# Minibinder substitutions against a Verrucomicrobiota DUF2334 domain-containing protein

Target sequence: MKEKEKERPALIVSLHDVHPASLPLVARQREQLREWGVNEASLLVVPAYHYGSLFCEDAEFCRWIDLQRKEGDEAVLHGYFHARKEPAGGLRDWFWTEIYTCREAEFFDLSDDVAEERLRSARRLFAAQGWPAEGFVAPGWLMADRLPQLLAREGFRYTTRIDGILALRPVERWIAGRTYCWSSRAAWRRTTSLAWNRLLSHTTVDGVVRVSLHPSDFVYPRIRAQIERVVKQRLDRGSRPFTYLRYVSS

Starting binder: SDEEDEADFEEIRQLFLEGLKAAYGISDDDEEFPELERKVDIVVEAYKKHGSLQGVLAELDAADRAQ

Structure prediction before any mutation:
Amino acid sequence: MKEKEKERPALIVSLHDVHPASLPLVARQREQLREWGVNEASLLVVPAYHYGSLFCEDAEFCRWIDLQRKEGDEAVLHGYFHARKEPAGGLRDWFWTEIYTCREAEFFDLSDDVAEERLRSARRLFAAQGWPAEGFVAPGWLMADRLPQLLAREGFRYTTRIDGILALRPVERWIAGRTYCWSSRAAWRRTTSLAWNRLLSHTTVDGVVRVSLHPSDFVYPRIRAQIERVVKQRLDRGSRPFTYLRYVSS
Amino acid sequence: SDEEDEADFEEIRQLFLEGLKAAYGISDDDEEFPELERKVDIVVEAYKKHGSLQGVLAELDAADRAQ
């Protein structure tokens, strides 16, 4: 019975922090991923990265996204500003901050009214480009417990957490998945994230594996090599690439 | 093999310590090092025991409650 409910094998590659300034790096990553056989990926677009210019003001960026969508990629909302927040104390927060993720929590401490306004504004920006806004990925995978209900009311079909995918409509469903993610901001973070992902590689996962990339990840040869190994090993084992939307919809 | 895995876990442990010592600007002689070593050991040993992120988080939560 539980064996019949296991998730089918899948590789979901997502490119985080996609915005006009990161386009040169993101485009090179996407080309390389296609050469490796990742024919579908989710592009996580930040409307106004660090309170900068809106993505829709950059026509080259929007054309690039359109081209990728035409080839099977998905555009996904990734917060609005993607702003940082300082961590709380404790060993769990230490782990998230120092071992695994950075301290970005734009949608963790927002009031419901502010969060709703940002989500609606971001969806209007996507709609103006002709991009369906079906998914939302919170910056740093940190969001308030009530945010999934708000997302469902606003019409999102899924969101993600660090350890899986939360399908929201038509019925809420949890899809567990292993996430490989790197932190390239500082030399010590590159080292600790390489160590964590090497630790993860001591166990295998039959179902969903997620590879979450940031724009600078391919700049660093050791990180690029680990990404390549994870991606190619999953493809060699027969896992198919998916966007988040296609996986949750099929 | 178990022996190859154990050697790799030790290398992973050393990578965590290398990175975090650099982050904090400390050496093995600093009074802060034993606590750093303890935290890294919780992470590595929890993964060896549970084989999952959820297991690591549970052990970290348990260690927090014990403090």
């Amino acid at each position: 019975m539980k064996e019949k409910e296991k998730e089918r094998p899948a590789l979901i590659v997502s490119l985080h922090d996609v915005h006009p300034a990161s386009l040169p790096l993101v485009a090179r990553q996407r080309e390389q991923l296609r050469e490796w056989g990742v024919n579908e990926a989710s592009l996580l677009v930040v409307p106004a990265y660090h309170y900068g210019s809106l993505f829709c003001e950059d026509a080259e960026f929007c054309r690039w996204i359109d081209l990728q969508r035409k080839e099977g990629d998905e555009a996904v909302l990734h917060g609005y500003f993607h702003a940082r927040k300082e961590p709380a104390g404790g060993l769990r927060d230490w782990f998230w901050t120092e071992i695994y993720t950075c301290r970005e929590a734009e949608f963790f401490d927002l009031s419901d009214d502010v969060a709703e306004e940002r989500l609606r504004s971001a969806r209007r920006l996507f709609a103006a480009q002709g991009w369906p806004a079906e998914g939302f990925v919170a910056p740093g995978w940190l969001m308030a417990d009530r945010l999934p209900q708000l997302l469902a009311r606003e019409g999102f079909r899924y969101t993600t957490r660090i350890d899986g995918i939360l399908a929201l409509r038509p019925v809420e469903r949890w899809i567990a998945g292993r996430t490989y993610c790197w932190s390239s901001r500082a030399a010590w973070r590159r080292t600790t994230s390489l160590a964590w992902n090497r630790l993860l590689s001591h166990t295998t996962v039959d179902g969903v594996v997620r590879v979450s990339l940031h724009p600078s990840d391919f700049v660093y040869p050791r990180i690029r090599a680990q990404i390549e190994r994870v991606v190619k090993q999953r493809l060699d084992r027969g896992s198919r690439p998916f966007t988040y939307l296609r996986y949750v919809s099929s | 093999s178990d022996e190859e895995d154990e050697a790799d876990f030790e290398e992973i442990r050393q990578l965590f310590l290398e990175g975090l010592k650099a982050a904090y600007g400390i050496s093995d002689d600093d009074e802060e090092f034993p606590e750093l070593e303890r935290k890294v050991d919780i992470v590595v040993e929890a993964y060896k025991k549970h084989g999952s992120l959820q297991g690591v988080l549970a052990e970290l939560d348990a260690a927090d409650r014990a403090q």

The complex structures and the binding effects judged from them are all computed, not measured.

## G51T

G51T is disfavored by the calculation relative to the starting binder, our first parent. Gly51 sits in a binder loop, just brushing target Arg178 and Thr203, whereas threonine rests against Thr203. That closer contact does not explain the result, though the loop may need glycine's backbone freedom.

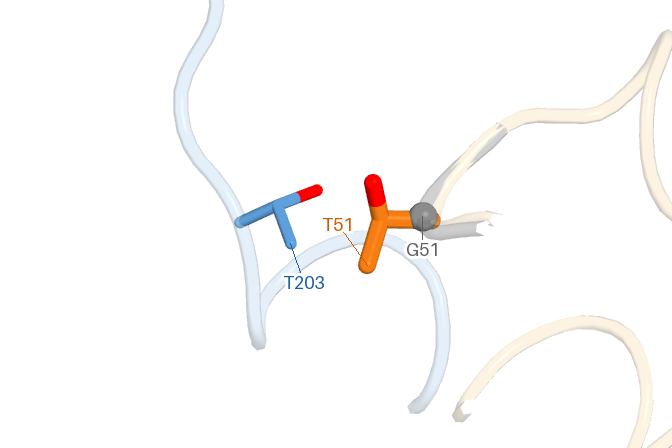
G51T beside target Thr203, with the old residue in gray, the new one in orange and the target in blue. Dashes in these pictures mark polar contacts in a single prediction; some don't hold up in repeat predictions, and the text doesn't count them.

## F9A, K39I, Y47L and L53G

Predicted binding is sharply reduced by F9A, K39I, Y47L and L53G, and no reliable pose emerges. In the parent, Phe9 covers target Leu199 and His202, Lys39 lies along Leu91 and Trp94, Tyr47 hydrogen-bonds to Arg178 and Thr203, and Leu53 meets Phe95, Trp96 and Trp196. Trimming side chains on all three helices probably removes too much interface.

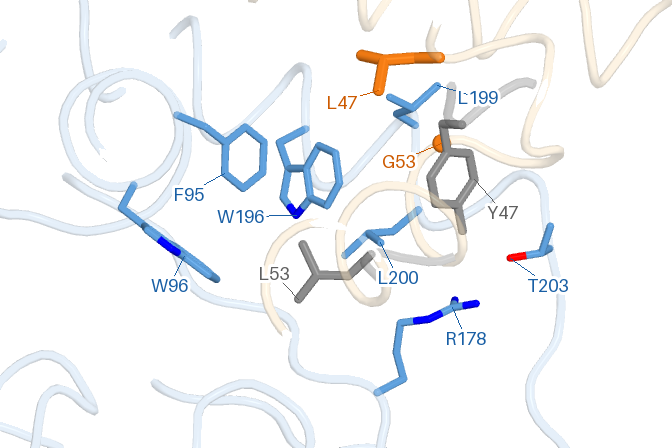
Y47L and L53G overlaid on the parent's pose, near target Phe95, Trp96, Arg178, Trp196 and Thr203.

## Y24L and Y47L

Together, Y24L and Y47L are predicted to be very damaging, leaving the binder's placement uncertain. Leucine cannot reproduce the hydrogen bond from binder Tyr24 (helix 1) to target Trp94, or those from binder Tyr47 (helix 2) to target Arg178, Thr203 and the Leu200 backbone. The better-connected Tyr47 is the likelier loss, but this variant cannot separate them.

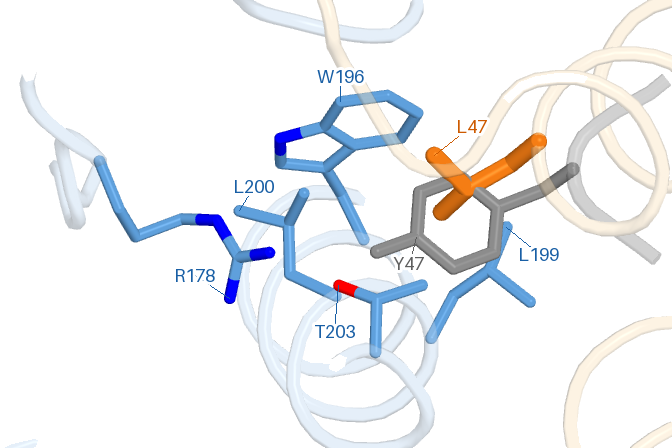
Y47L among target Arg178, Leu199, Leu200 and Thr203.

## I42Y and V44Y

The calculation strongly disfavors I42Y with V44Y and finds no dependable pose. On helix 2 of the parent, Ile42 only grazes target Leu91, and Val44 target Leu199. With so little direct contact to lose, the trouble may be that two bulky rings disturb the binder's own packing.

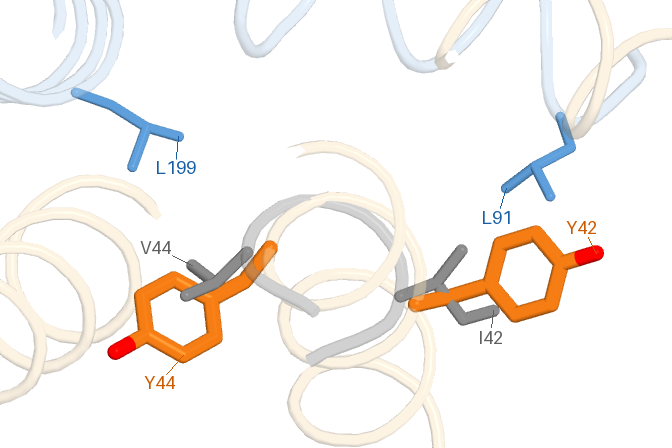
I42Y and V44Y near target Leu91 and Leu199.

## D5L

D5L is predicted to diminish binding. Both aspartate and leucine at this early helix 1 position lean on target His202, so the contacts offer no clear cause. A polar side chain may simply suit this end of the helix better.

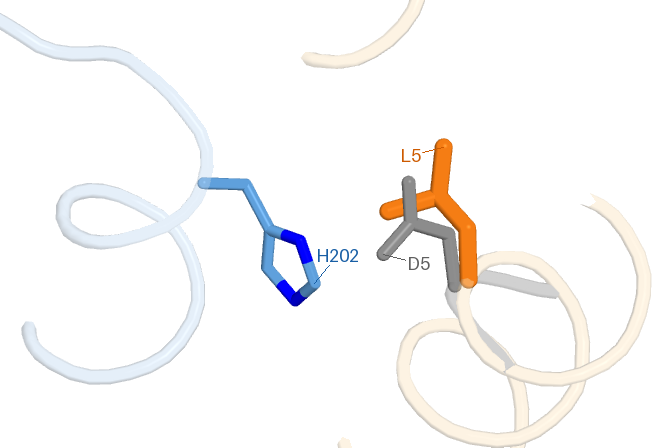
D5L next to target His202.

## V43L

With V43L, predicted binding is reduced. Binder Val43, on helix 2, touches target Trp94, Phe95 and Trp196, and leucine trades Trp94 for Ile99. Elsewhere, binder Leu20 gains target Ile99, but binder Leu53 loses Trp96 and binder Val56 loses Phe95 and Trp196. The longer side chain seems to nudge helix 3 away from the target's aromatic patch.

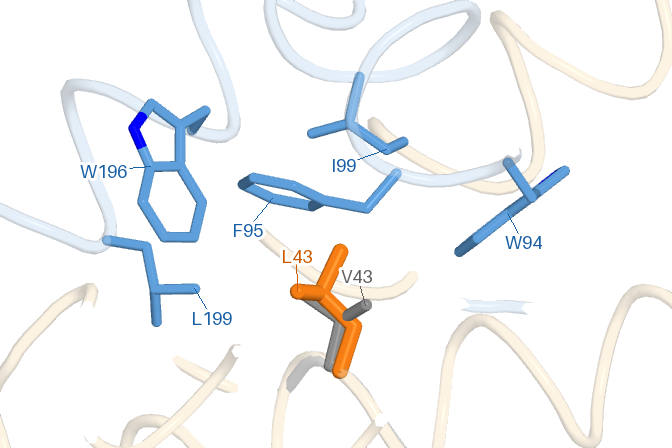
V43L amid target Trp94, Phe95, Ile99 and Trp196.

## E11Q, I12Y, G19F and V40L

Combining E11Q, I12Y, G19F and V40L is predicted to diminish binding greatly, with no trustworthy complex. Glutamine cannot keep binder Glu11's salt bridge to target Arg198. The other substitutions add bulk where the parent's Ile12 already fits against target Ala195, Arg198 and Leu199, and where its Gly19 and Val40 skim the surface. Lost charge and crowding are both plausible causes.

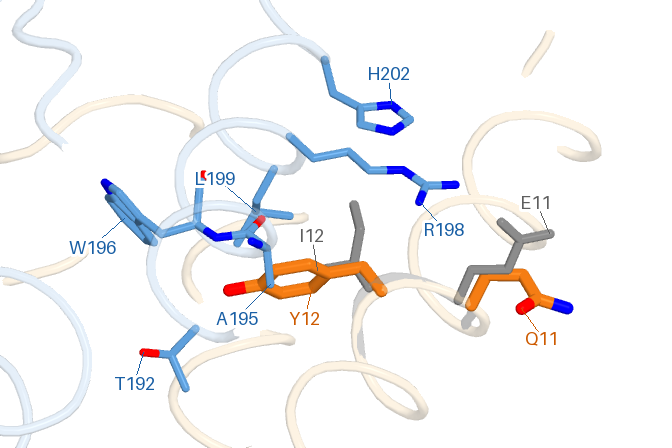
I12Y and E11Q overlaid on the parent's pose, near target Ala195, Arg198 and Leu199.

## D8N, F9T, Y24F and D61E

The variant carrying D8N, F9T, Y24F and D61E is heavily disfavored by the calculation and cannot be placed reliably. On helix 1, asparagine removes the charge pairing binder Asp8 with target Arg198, while threonine removes the ring covering target Leu199 and His202. These look more disruptive than the two conservative substitutions, though none is isolated here.

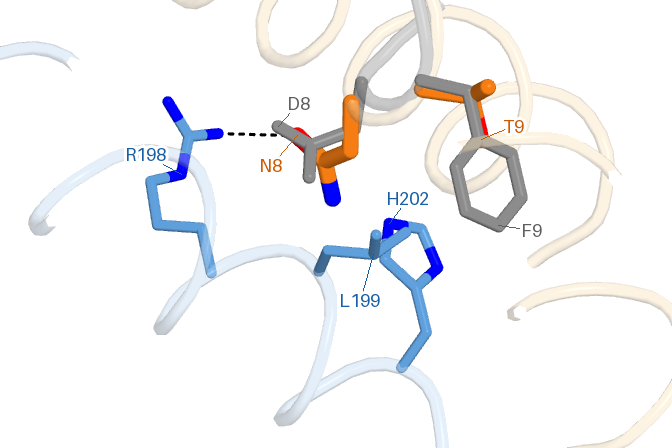
D8N and F9T facing target Arg198, Leu199 and His202.

## D8Y

D8Y is predicted to be severely damaging. Binder Asp8 forms a salt bridge with target Arg198 and a hydrogen bond with His202, whereas the tyrosine variant has no convincing pose. Because only one residue changes, this is good evidence that the site prefers a small acid to a large neutral ring.

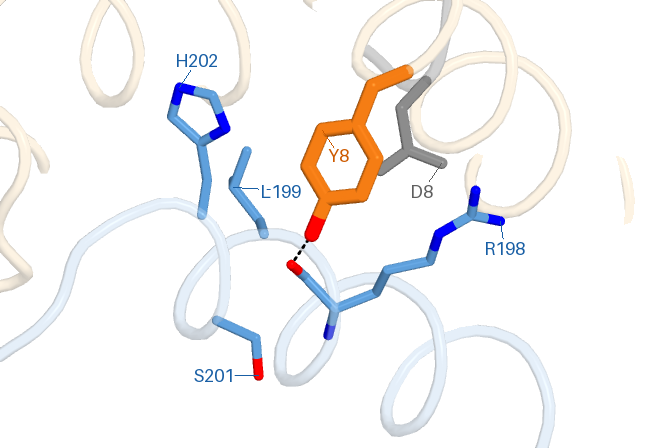
D8Y near target Arg198, Leu199, Ser201 and His202.

## F9Y, I12A, I42L and S52T

Predicted binding drops steeply with F9Y, I12A, I42L and S52T, and the pose is unresolved. Alanine is probably too short to fill binder Ile12's place against target Ala195, Arg198 and Leu199. The other substitutions are chemically milder, and the binder's loop residue Ser52 has no consistent target contact, making I12A the main suspect.

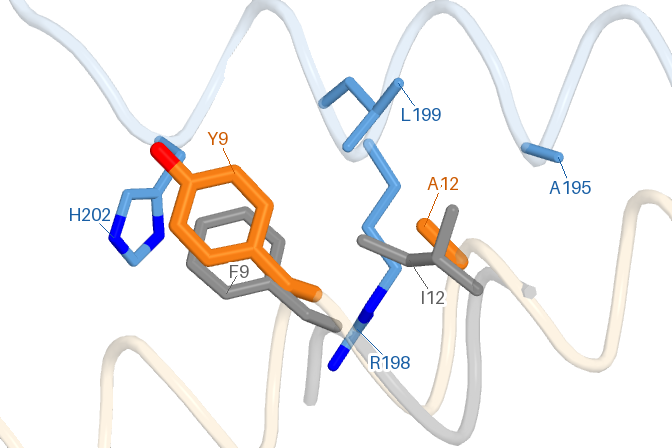
I12A and F9Y opposite target Ala195, Arg198, Leu199 and His202.

## I12A and Y24K

Pairing I12A with Y24K is strongly disfavored by the calculation, again without a settled pose. Helix 1 gives up both Ile12's hydrophobic bulk and the tyrosine that bonds to target Trp94. Suspicion of I12A grows, although it is never tested alone.

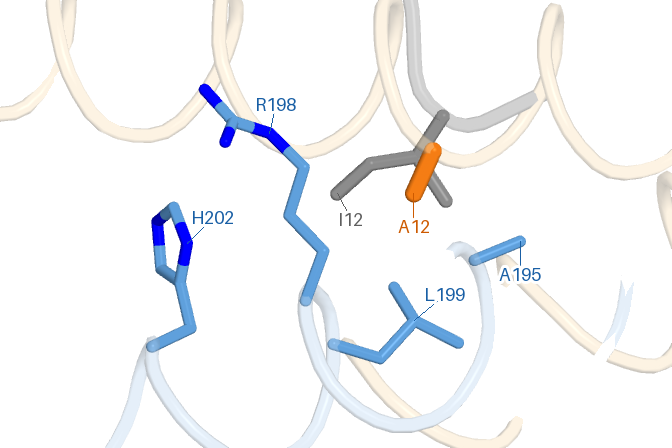
I12A beside target Ala195, Arg198 and Leu199.

## Y24E, K39I, Q54R and D64V

As a group, Y24E, K39I, Q54R and D64V are predicted to be tolerated, with no clear gain, so the starting binder remains the parent. On helix 3, Arg54 turns a hydrogen bond with target Asp163 into a salt bridge, while Val64 forfeits hydrogen bonds to the backbone of target Leu91 and Arg92. Binder positions 24 and 39 both lose target Trp94, and binder Phe16 and Leu20 shed some packing. The new charge pair may offset these losses.

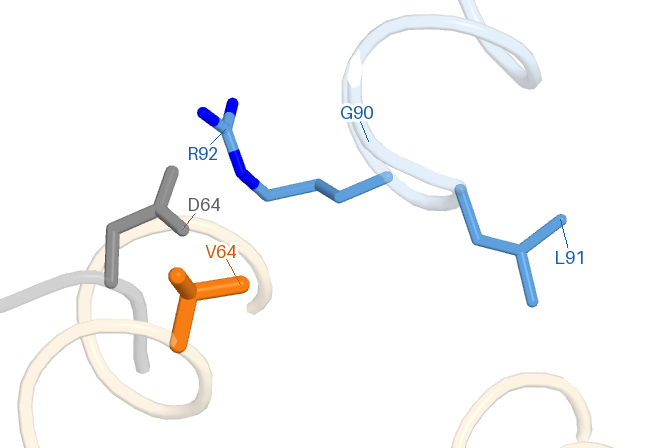
D64V alongside target Gly90, Leu91 and Arg92.

## A23K and Y24F

A23K with Y24F is predicted to boost binding, and this variant becomes the parent. At the end of helix 1, Lys23 keeps alanine's contact with target Trp188 and adds a salt bridge to Glu98. Binder Phe24 gives up the hydrogen bond to target Trp94 and rests against Glu98, while binder Val43 also loses Trp94. Engaging Glu98 plausibly drives the gain, but neither substitution can be credited alone.

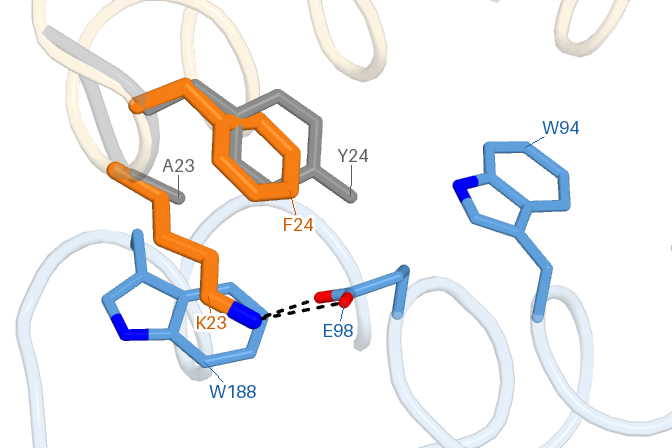
A23K and Y24F with target Trp94, Glu98 and Trp188.

## F9Y, E37K, I42L and D64E

Predicted binding is improved by F9Y, E37K, I42L and D64E, and all four are carried forward. Binder Tyr9 retains the ring contacts with target Leu199 and His202. On helix 2, position 37 still has no steady partner, and Leu42 still only grazes target Leu91. Binder Glu64 keeps the hydrogen bond to the Leu91 backbone but loses aspartate's packing.

Binder Leu20 also loses target Trp94, and binder Val43 and Val56 lose Trp196, so the contacts do not explain the gain. Acceptance of F9Y and I42L does point further toward I12A as the earlier problem.

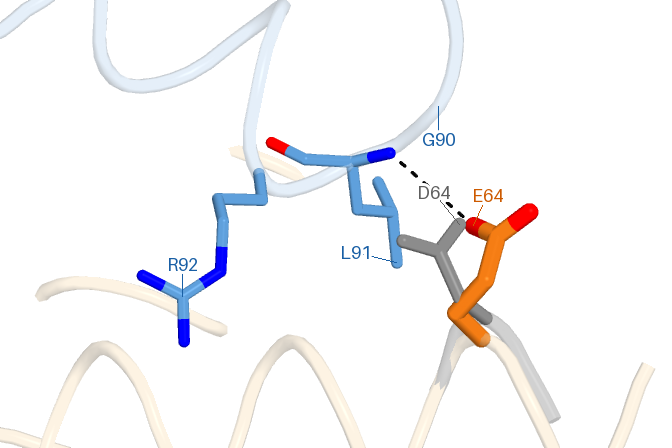
D64E beside target Gly90, Leu91 and Arg92.

## D61E

D61E leaves predicted binding essentially unchanged and is not kept. Either acid at this helix 3 position forms a salt bridge with target Arg92. Glutamate adds packing there, and binder Leu20 and Glu64 pick up packing with target Trp94 and Leu91, respectively. With the charge pair intact, side-chain length appears to matter little.

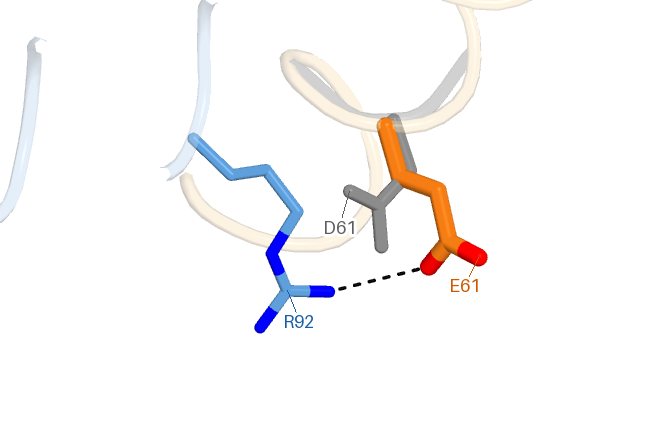
D61E facing target Arg92.

## F16I, G51Q, Q54H and E64L

The set F16I, G51Q, Q54H and E64L is predicted to be highly damaging and yields no credible pose. In the parent, Phe16 on helix 1 spans target Ile99, Thr192, Ala195 and Trp196, a reach isoleucine probably lacks. The binder also loses its loop glycine and the side chains that bond to target Asp163 and the Leu91 backbone, so the cause may be shared.

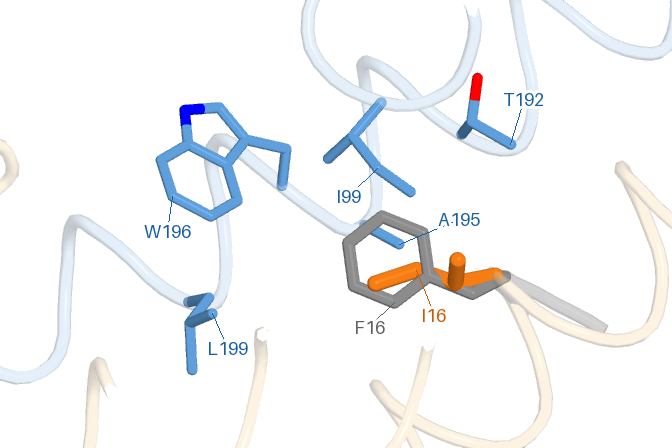
F16I among target Ile99, Thr192, Ala195 and Trp196.

## G19A

G19A is predicted to be advantageous and is retained. Binder Gly19 hardly reaches target Trp188, Thr191 and Thr192, whereas alanine's methyl group settles against Trp188 and Thr191, although binder Leu20 loses Thr192. Alanine likely fills a small gap and may also stabilize helix 1.

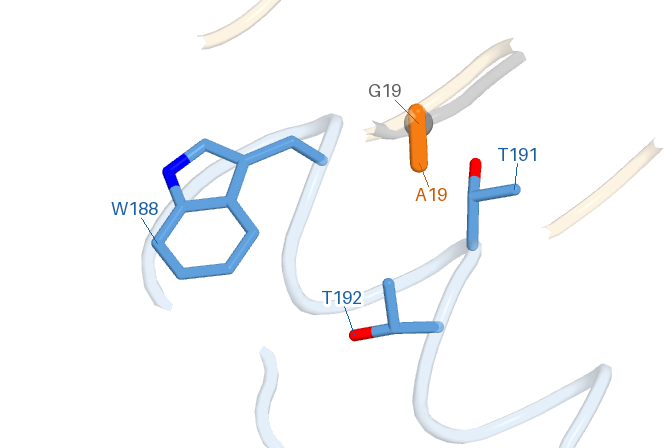
G19A near target Trp188, Thr191 and Thr192.

## The final design and what the target prefers

The best design carries F9Y, G19A, A23K, Y24F, E37K, I42L and D64E. Its predicted binding is greatly improved over the start, and its interface is modelled with confidence.

Final binder: SDEEDEADYEEIRQLFLEALKAKFGISDDDEEFPELKRKVDLVVEAYKKHGSLQGVLAELDAAERAQ

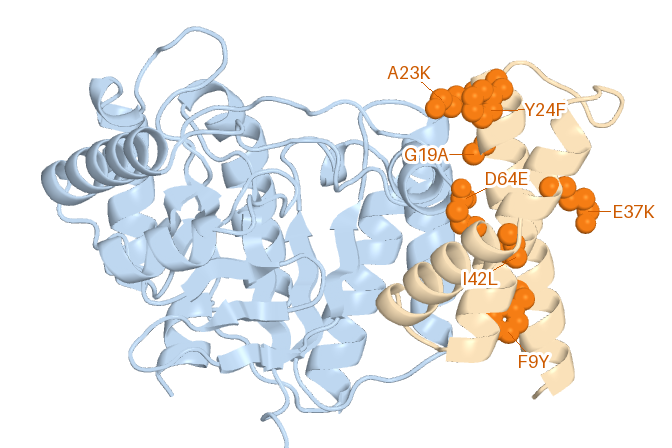
The final complex, with the target in pale blue, the binder in pale orange and the substituted side chains as orange spheres.

The predictions favor a hydrophobic center. On helix 1, aromatic residues at 9 and 16, together with Ile12 and Leu15, cover the target helix from Thr191 to His202, and a small alanine at 19 fits against target Trp188. Binder Val43, Leu53, Val56, Leu57 and Leu60 gather around target Phe95.

Around that center, the models favor matched polar partners: acids at binder positions 8 and 11 for target Arg198, either acid at 61 for Arg92, tyrosine at 47 for Arg178 and Thr203, and a hydrogen-bond donor at 54 for Asp163. Binder Lys23 and Phe24 are favored as a pair beside target Glu98.

Single substitutions argue against leucine at binder positions 5 and 43, tyrosine at 8 and threonine at 51. Less directly, the combined variants warn against shrinking residues 9, 12, 16, 47 and 53, or placing large rings at 12, 19, 42 and 44.